The target is a PPM-type phosphatase domain-containing protein from Streptomyces.

Target sequence: MFADRARLLMAQVSLALAVRARPADGARHGGDVCDAVLTPAGPRLILCDVKGHGPDAAALAAAVRAFFRHTAATEADPVRVVRTLDARLSPALGTEDFVTCLLADLRPDEVRLVNCGHPPPLRAGRRLRPLAPPDPSPPLGLAPDPKLQRAPLLPDERLLLHTDGLTEARNHDGAFFPLDRNVLAALNAPTLNQALDRLLDLLHRHTGRPTTADDLTLILMQPVAAARTAPSSGLAGPGPQCPDPHGRL

Starting nanobody, numbered sequentially: QVQLVESGGGLVQAGDSLRLACAASGIIFSNLEIGWFRQAPGKEREYIARIEPGGGRTYYADSVKGRYTISRDNAKNTAYLQMNSLKPEDTANYYCAALSRTYRGGQYYISNYWGQGTQVTVSS

Computed backbone of the complex, before any changes:
């Protein structure tokens, strides 16, 4: 029993991901937080959307990132991570402030999700499947009830994490952006970058605009075979992070 | 193949010091975030310390803060855990782990790796 659990927790996970981040039309500050750390349970990713007043959003986003880098790496249970984050953020949240939070633990052939008021990630395989929690939780700051959700994520499948700037984008008739077969076809493009570019093209055709009314963050990931690090640019950093919403990658 | 190999474990007395090493091969070491974890029999794996790539920031669990120091030597492809003032409660199998985060061709690549562990036993 213990040996099998230890071997499972020591399993290697490799993934590729591509990111697109765009600030809301006219916005100077992003409230989106994206990061990854190594944990006792393997790689852990976070996507949060800080909702509230403008300048305070950047400070809250920095606080979430600092918590994730320090505390989230130490806790194997992703539900406890989210509960602790809520407790830490609550004193800094005003009555109109809240944070949507999606935590993803990557395991072989599986993703483990904790979602508090965030748009469900989309699994793209032969079909497009929103991975909605069966028992939704309010966002952080609004008495969240975080719960663990497990879902398969096979090597030929992709997972899109996104913010509501995608699904709440309206055309000139007021209709929301549809999550349909065109989105599935886009997400199944030959490369992750092509997939996100095609998805953005669909979005721009829908709205008639290059920007959205809300911040947009798209993170598309795919399990890959573990590979030796190729001789590359050697871009060493603190780890995968969301690009600066003002266009830096 | 990427490999992480721990060394430096052993049997020591309470109050002693040990230095663990984690040697990496098959990967660009300077890109790795390195962590140390431990697991005592019948207990869950515990986070100990972490160092960001490129000699970046270090982080420590409260249980070892002030007693342990994580460091890295990128020229030797090795990370270290200096453990001072050891207590019987520090008895565990110590694991090195790494998170590779690279950016190439407009994409990020994330992989985790684990060593096989080195035993540390602290007698009273």

Every structure and binding effect described here is a computational prediction rather than a measurement.

## Variant 1

What follows from the binder substitutions I27F (CDR1), R50I and Y59T (CDR2), and S111L (CDR3)?

Result: The variant ranks far worse and cannot be placed reliably on the target. Originally, R50 hydrogen-bonds to target R69's backbone, Y59 rests against target H70, S111 hydrogen-bonds to target S14, and I27 has no stable contact. Isoleucine and leucine side chains cannot form those bonds, but no single substitution can be blamed.

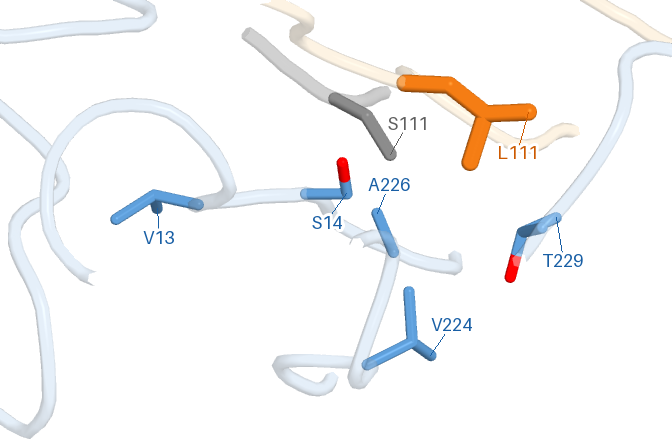
Binder S111L near target V13, S14 and T229, with the old side chain gray, the new one orange and target residues blue. In every panel, a dashed line is a polar contact in that particular model; only those that persist from model to model count as bonds in the text.

## Variant 2

How does the starting design respond to G26L (CDR1), P53S (CDR2), and R101K and Y113D (CDR3)?

Result: It ranks worse. Binder position 101 trades target A36, G239 and P240 for L249, remaining near the like-charged target R69. Binder D113 hydrogen-bonds to target Q12 where tyrosine packed, while positions 26 and 53 stay unengaged. Binder hydrogen bonds to target S14 and, from G105, to N193 disappear, which may contribute.

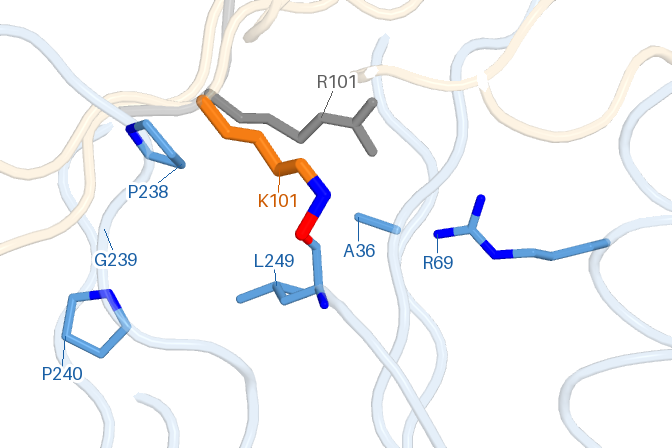
Binder R101K with target A36, R69, P240 and L249.

## Variant 3

What does N112D, in CDR3, do on its own?

Result: This variant ranks better and becomes the working design. Like asparagine, binder D112 hydrogen-bonds to target V13's backbone and nestles against target Q12 and P43, though a bond to target A11 is lost. Aspartate keeps the shape while adding negative charge. The contacts do not explain the gain.

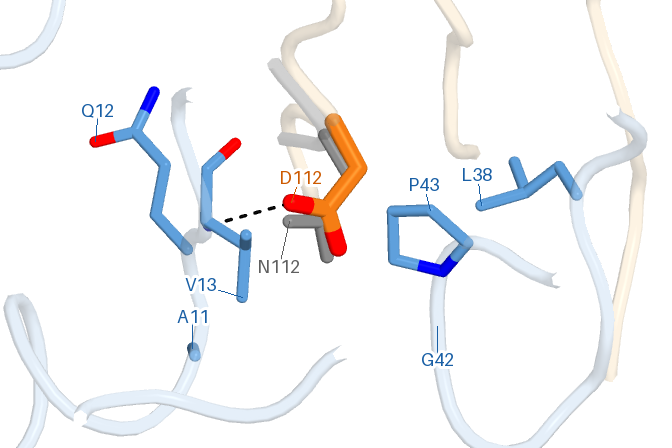
Binder N112D with target A11, Q12, V13 and P43.

## Variant 4

How does Y113L, at the end of CDR3, compare?

Result: The ranking is about the same, and the working design stands. The binder's leucine only grazes target M10 and A11, suggesting that an aromatic ring is dispensable here.

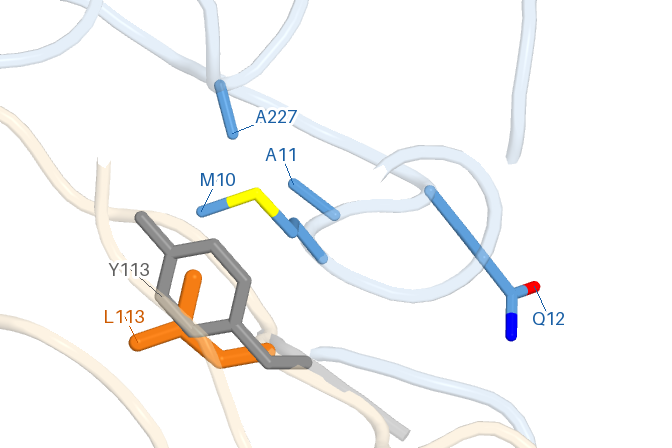
Binder Y113L with target M10, A11 and Q12.

## Variant 5

What happens with N31R (CDR1) plus R101L, Q107T and I110L (CDR3)?

Result: The combination ranks better, and all four join N112D in the working design. Binder position 101 exchanges a salt bridge with target D35 for nonpolar contact with target P240 and L249. Binder T107 leaves target L192 to touch A16 and hydrogen-bond to N193. Binder L110 keeps its backbone pairing with target L15 but loses L17, and position 31 remains peripheral. Binder E33 gains a salt bridge with target R69. Credit cannot be divided among the substitutions.

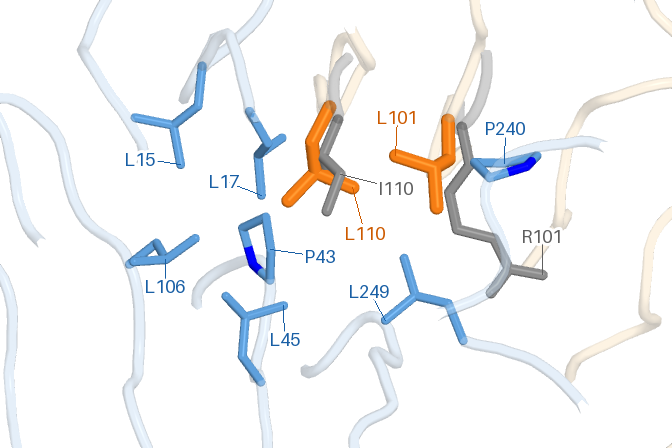
Binder I110L and R101L with target L15, L17, P240 and L249.

## Variant 6

Where do R31S (CDR1) and L101I, R104Y and Y113H (CDR3) leave the ranking?

Result: Roughly level, so none is kept. Binder I101 loses target P240 and L249, H113 gives up target M10 and A11, and S31 loses a faint contact. Binder Y104 settles against target P231, which arginine only brushed. These contacts may be minor, or their effects may cancel.

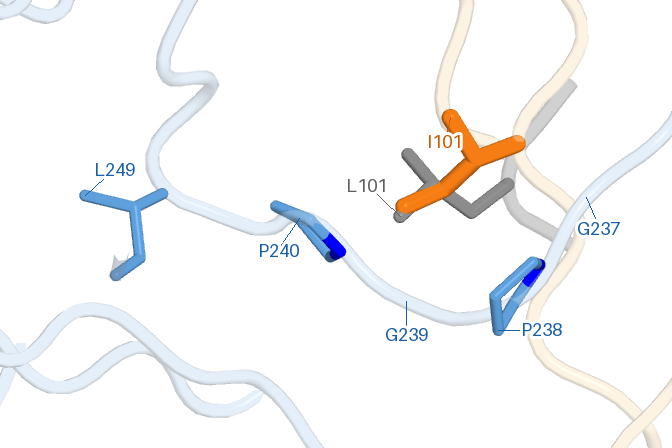
Binder L101I with target G239, P240 and L249.

## Variant 7

What is the effect of Y108G, which removes a CDR3 ring?

Result: The variant ranks about the same and is set aside. The binder loses the ring's contacts with target L17, V19 and P240, but glycine still pairs with target L17's backbone. The main chain seems to matter more here than the side chain.

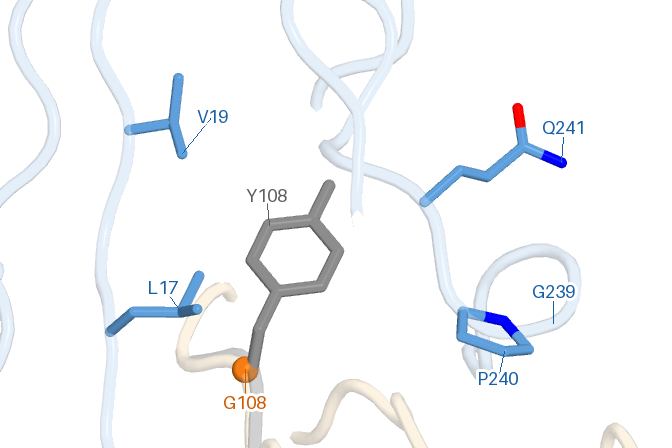
Binder Y108G with target L17, V19 and P240.

## Variant 8

How does Y59N in CDR2 fare?

Result: There is little change in rank, and Y59 stays. The binder's tyrosine lies against the target helix at R69 and H70, whereas the shorter asparagine holds no lasting contact. The binder shifts, and its E52 loses a salt bridge with target R69, so both interactions appear expendable.

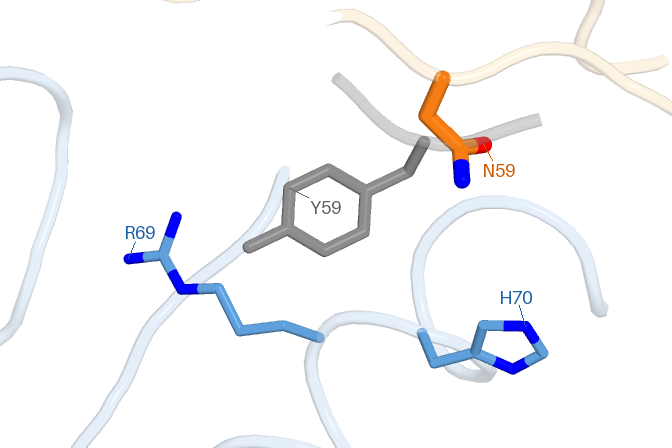
Binder Y59N with target R69 and H70.

## Variant 9

What comes of L32I (CDR1), G55D (CDR2), and L101I and T107I (CDR3)?

Result: The variant ranks level with the working design, which is retained. Binder I107 replaces the hydrogen bond to target N193 with broader packing on target A16, L17, A18 and L192, possibly an even trade. Binder I101 keeps target P240 but not L249. Positions 32 and 55 remain unengaged.

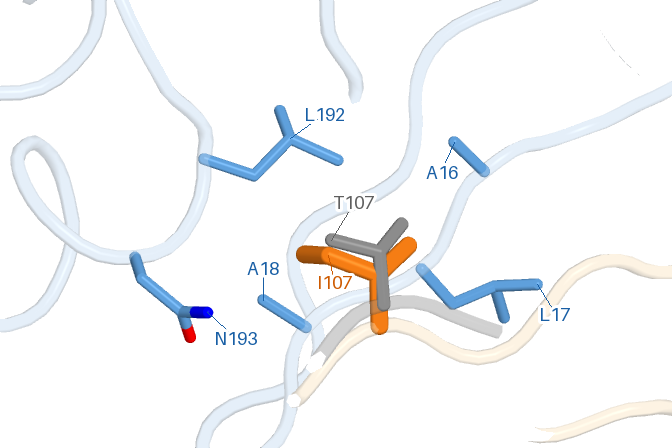
Binder T107I with target A16, L17, A18, L192 and N193.

## Variant 10

How does the binder respond to E33I (CDR1) with L101P, Y108L and D112F (CDR3)?

Result: It ranks far worse, with no dependable placement on the target. Binder I33 cannot form glutamate's salt bridge with target R69, and F112 puts a bulky ring where aspartate hydrogen-bonds to target Q12 and V13. Proline may also distort CDR3. Any of these could contribute, while losing the tyrosine at 108 was tolerated earlier.

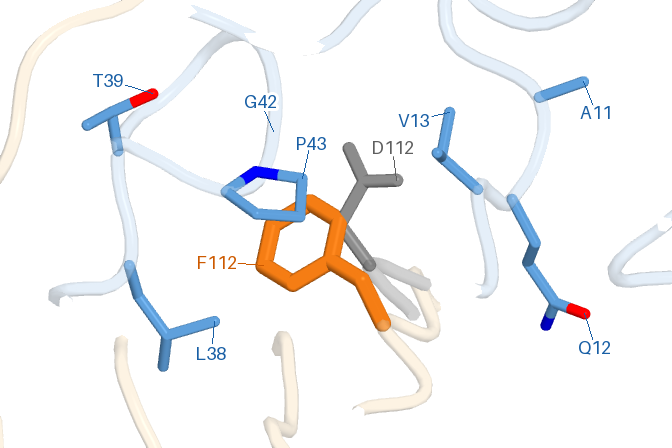
Binder D112F with target Q12, V13, L38 and P43.

## Variant 11

What does S111G do within CDR3?

Result: The ranking hardly moves, and serine is retained. The binder loses its hydrogen bond to target S14, and glycine merely skims target A11 and V13. That bond seems to add little.

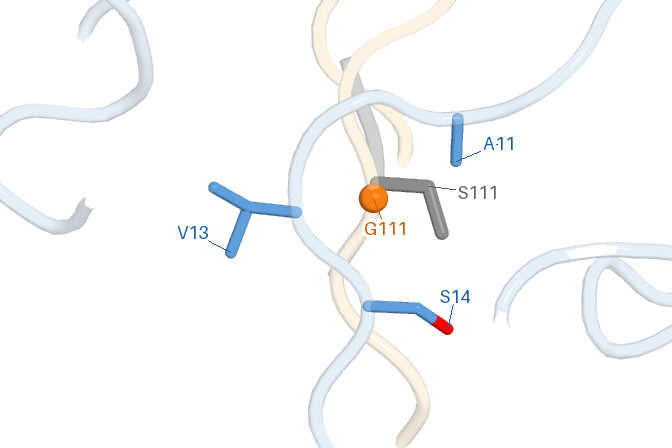
Binder S111G with target A11, V13 and S14.

## Variant 12

How do R31N (CDR1) and L110I, D112S and Y113K (CDR3) fare together?

Result: They rank far worse. The binder shifts, and its S112 keeps target V13 and P43 but loses Q12 and L38. Binder K113 gives up target M10 and A11, I110 regains target L17, and N31 stays peripheral. Positions 31 and 113 tolerated other changes, so D112S is a plausible cause, though not isolated.

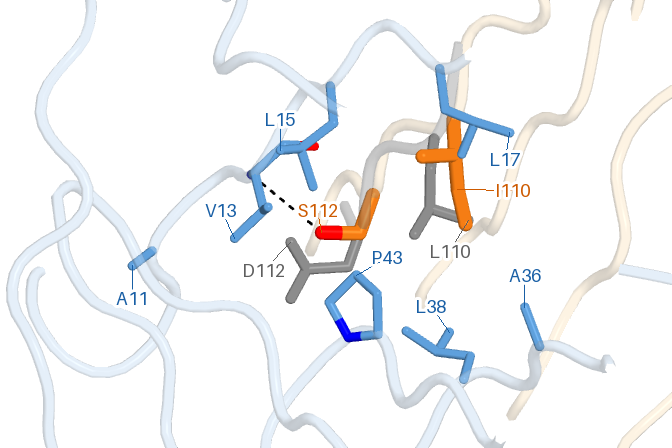
Binder D112S and L110I with target V13, L15, L17, L38 and P43.

## Variant 13

What happens when G106A adds a methyl group to CDR3?

Result: The variant ranks about equally and is not adopted. The binder's hydrogen bond to target N193 survives, as expected for a bond made by the main chain.

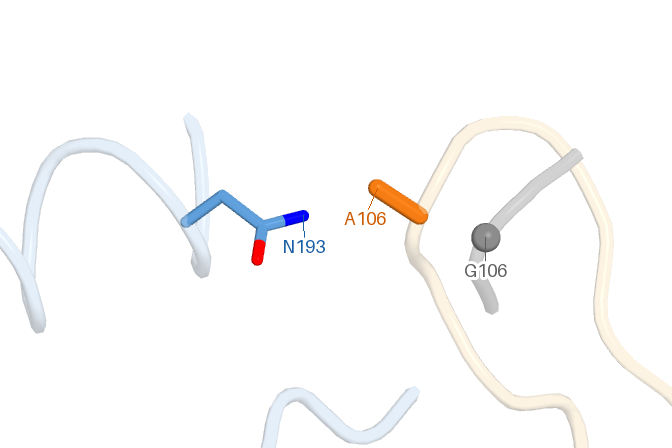
Binder G106A with target N193.

## Variant 14

What is the outcome of I28M (CDR1) with Y108F, Y109N and S111K (CDR3)?

Result: This set ranks worse. Binder N109 loses the ring's packing against target A16 and T229, and K111 hydrogen-bonds to target T229 instead of S14. Binder F108 retains target L17 and V19, while M28 only brushes target A236. The binder shifts, and its T107 loses the bond to target N193. Changes at 109 or 111 may disturb the loop's fit, but neither is isolated.

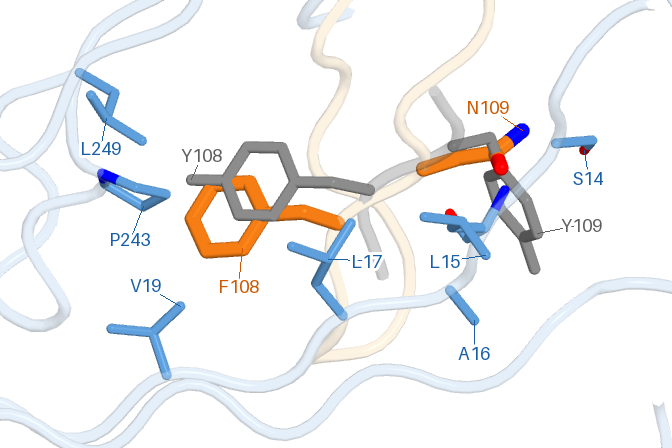
Binder Y108F and Y109N with target A16, L17 and V19.

## Variant 15

How does R104T in CDR3 compare?

Result: It ranks much the same, leaving the working design in place. The binder's arginine only grazes target P231 and threonine makes no stable contact, so neither length nor charge seems needed.

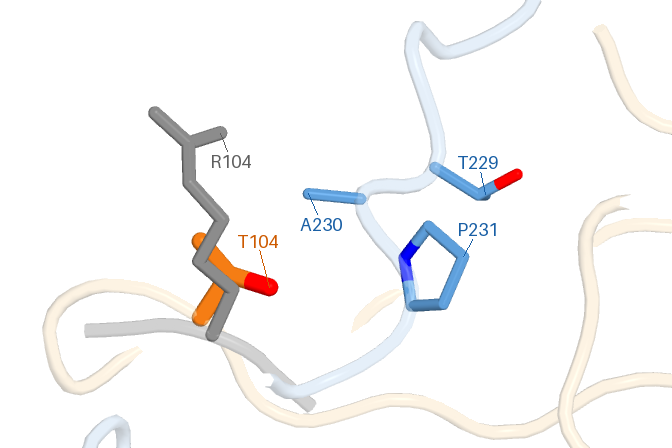
Binder R104T with target T229, A230 and P231.

## Variant 16

What follows from R57S (CDR2) with L101I, T107I and D112N (CDR3)?

Result: The variant ranks far worse. Binder N112 keeps target V13 and P43 but loses Q12 and L38. The binder shifts, breaking the salt bridges from its E33 and E52 to target R69. Position 57 is unengaged either way, and both isoleucines were tolerated in variant 9. Suspicion therefore falls on D112N, which reverses the gain of variant 3.

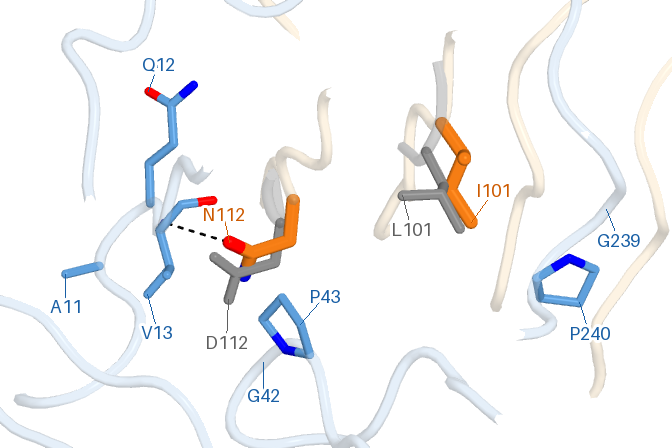
Binder D112N and L101I with target Q12, V13, P43 and P240.

## What this target wants

The best design is variant 5, carrying N31R, R101L, Q107T, I110L and N112D. It ranks far better than the start, with a confidently predicted interface.

Final sequence: QVQLVESGGGLVQAGDSLRLACAASGIIFSRLEIGWFRQAPGKEREYIARIEPGGGRTYYADSVKGRYTISRDNAKNTAYLQMNSLKPEDTANYYCAALSLTYRGGTYYLSDYWGQGTQVTVSS

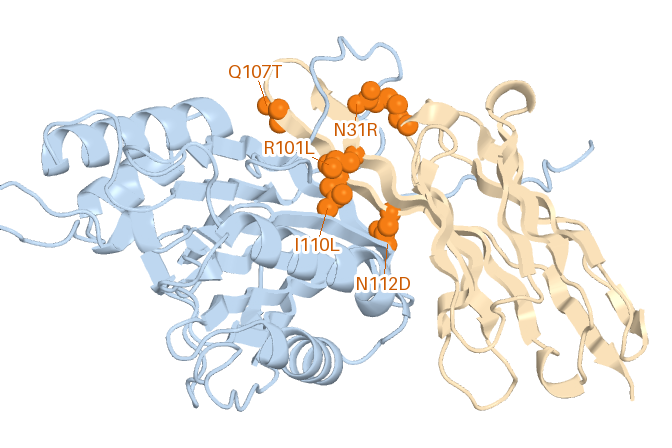
The final complex, with the target pale blue, the binder pale orange and side chains that differ from the start as orange spheres.

The predictions favor a CDR3 that pairs with the target's Q12–L17 strand through the backbones of binder positions 108, 110 and 112. Aspartate at 112 is the clearest preference: it improves the ranking alone, and every combination replacing it ranks far worse.

The favored model also sets nonpolar binder side chains (F37, L99, W114) against target A36–P43 and acidic ones (E33, E52) beside target R69, although not all are tested individually. Binder L101 and T107 belong to an improving set, but isoleucine is tolerated at both. Binder positions 59, 104, 106, 108, 111 and 113 each accept a single substitution without clear gain or loss.

The predictions argue against replacing binder D112 or disturbing the backbone pairing. More tentatively, they discourage nonpolar replacements for binder E33 or R50, long or bulky side chains at 111, and loss of the ring at 109, all seen only in combinations.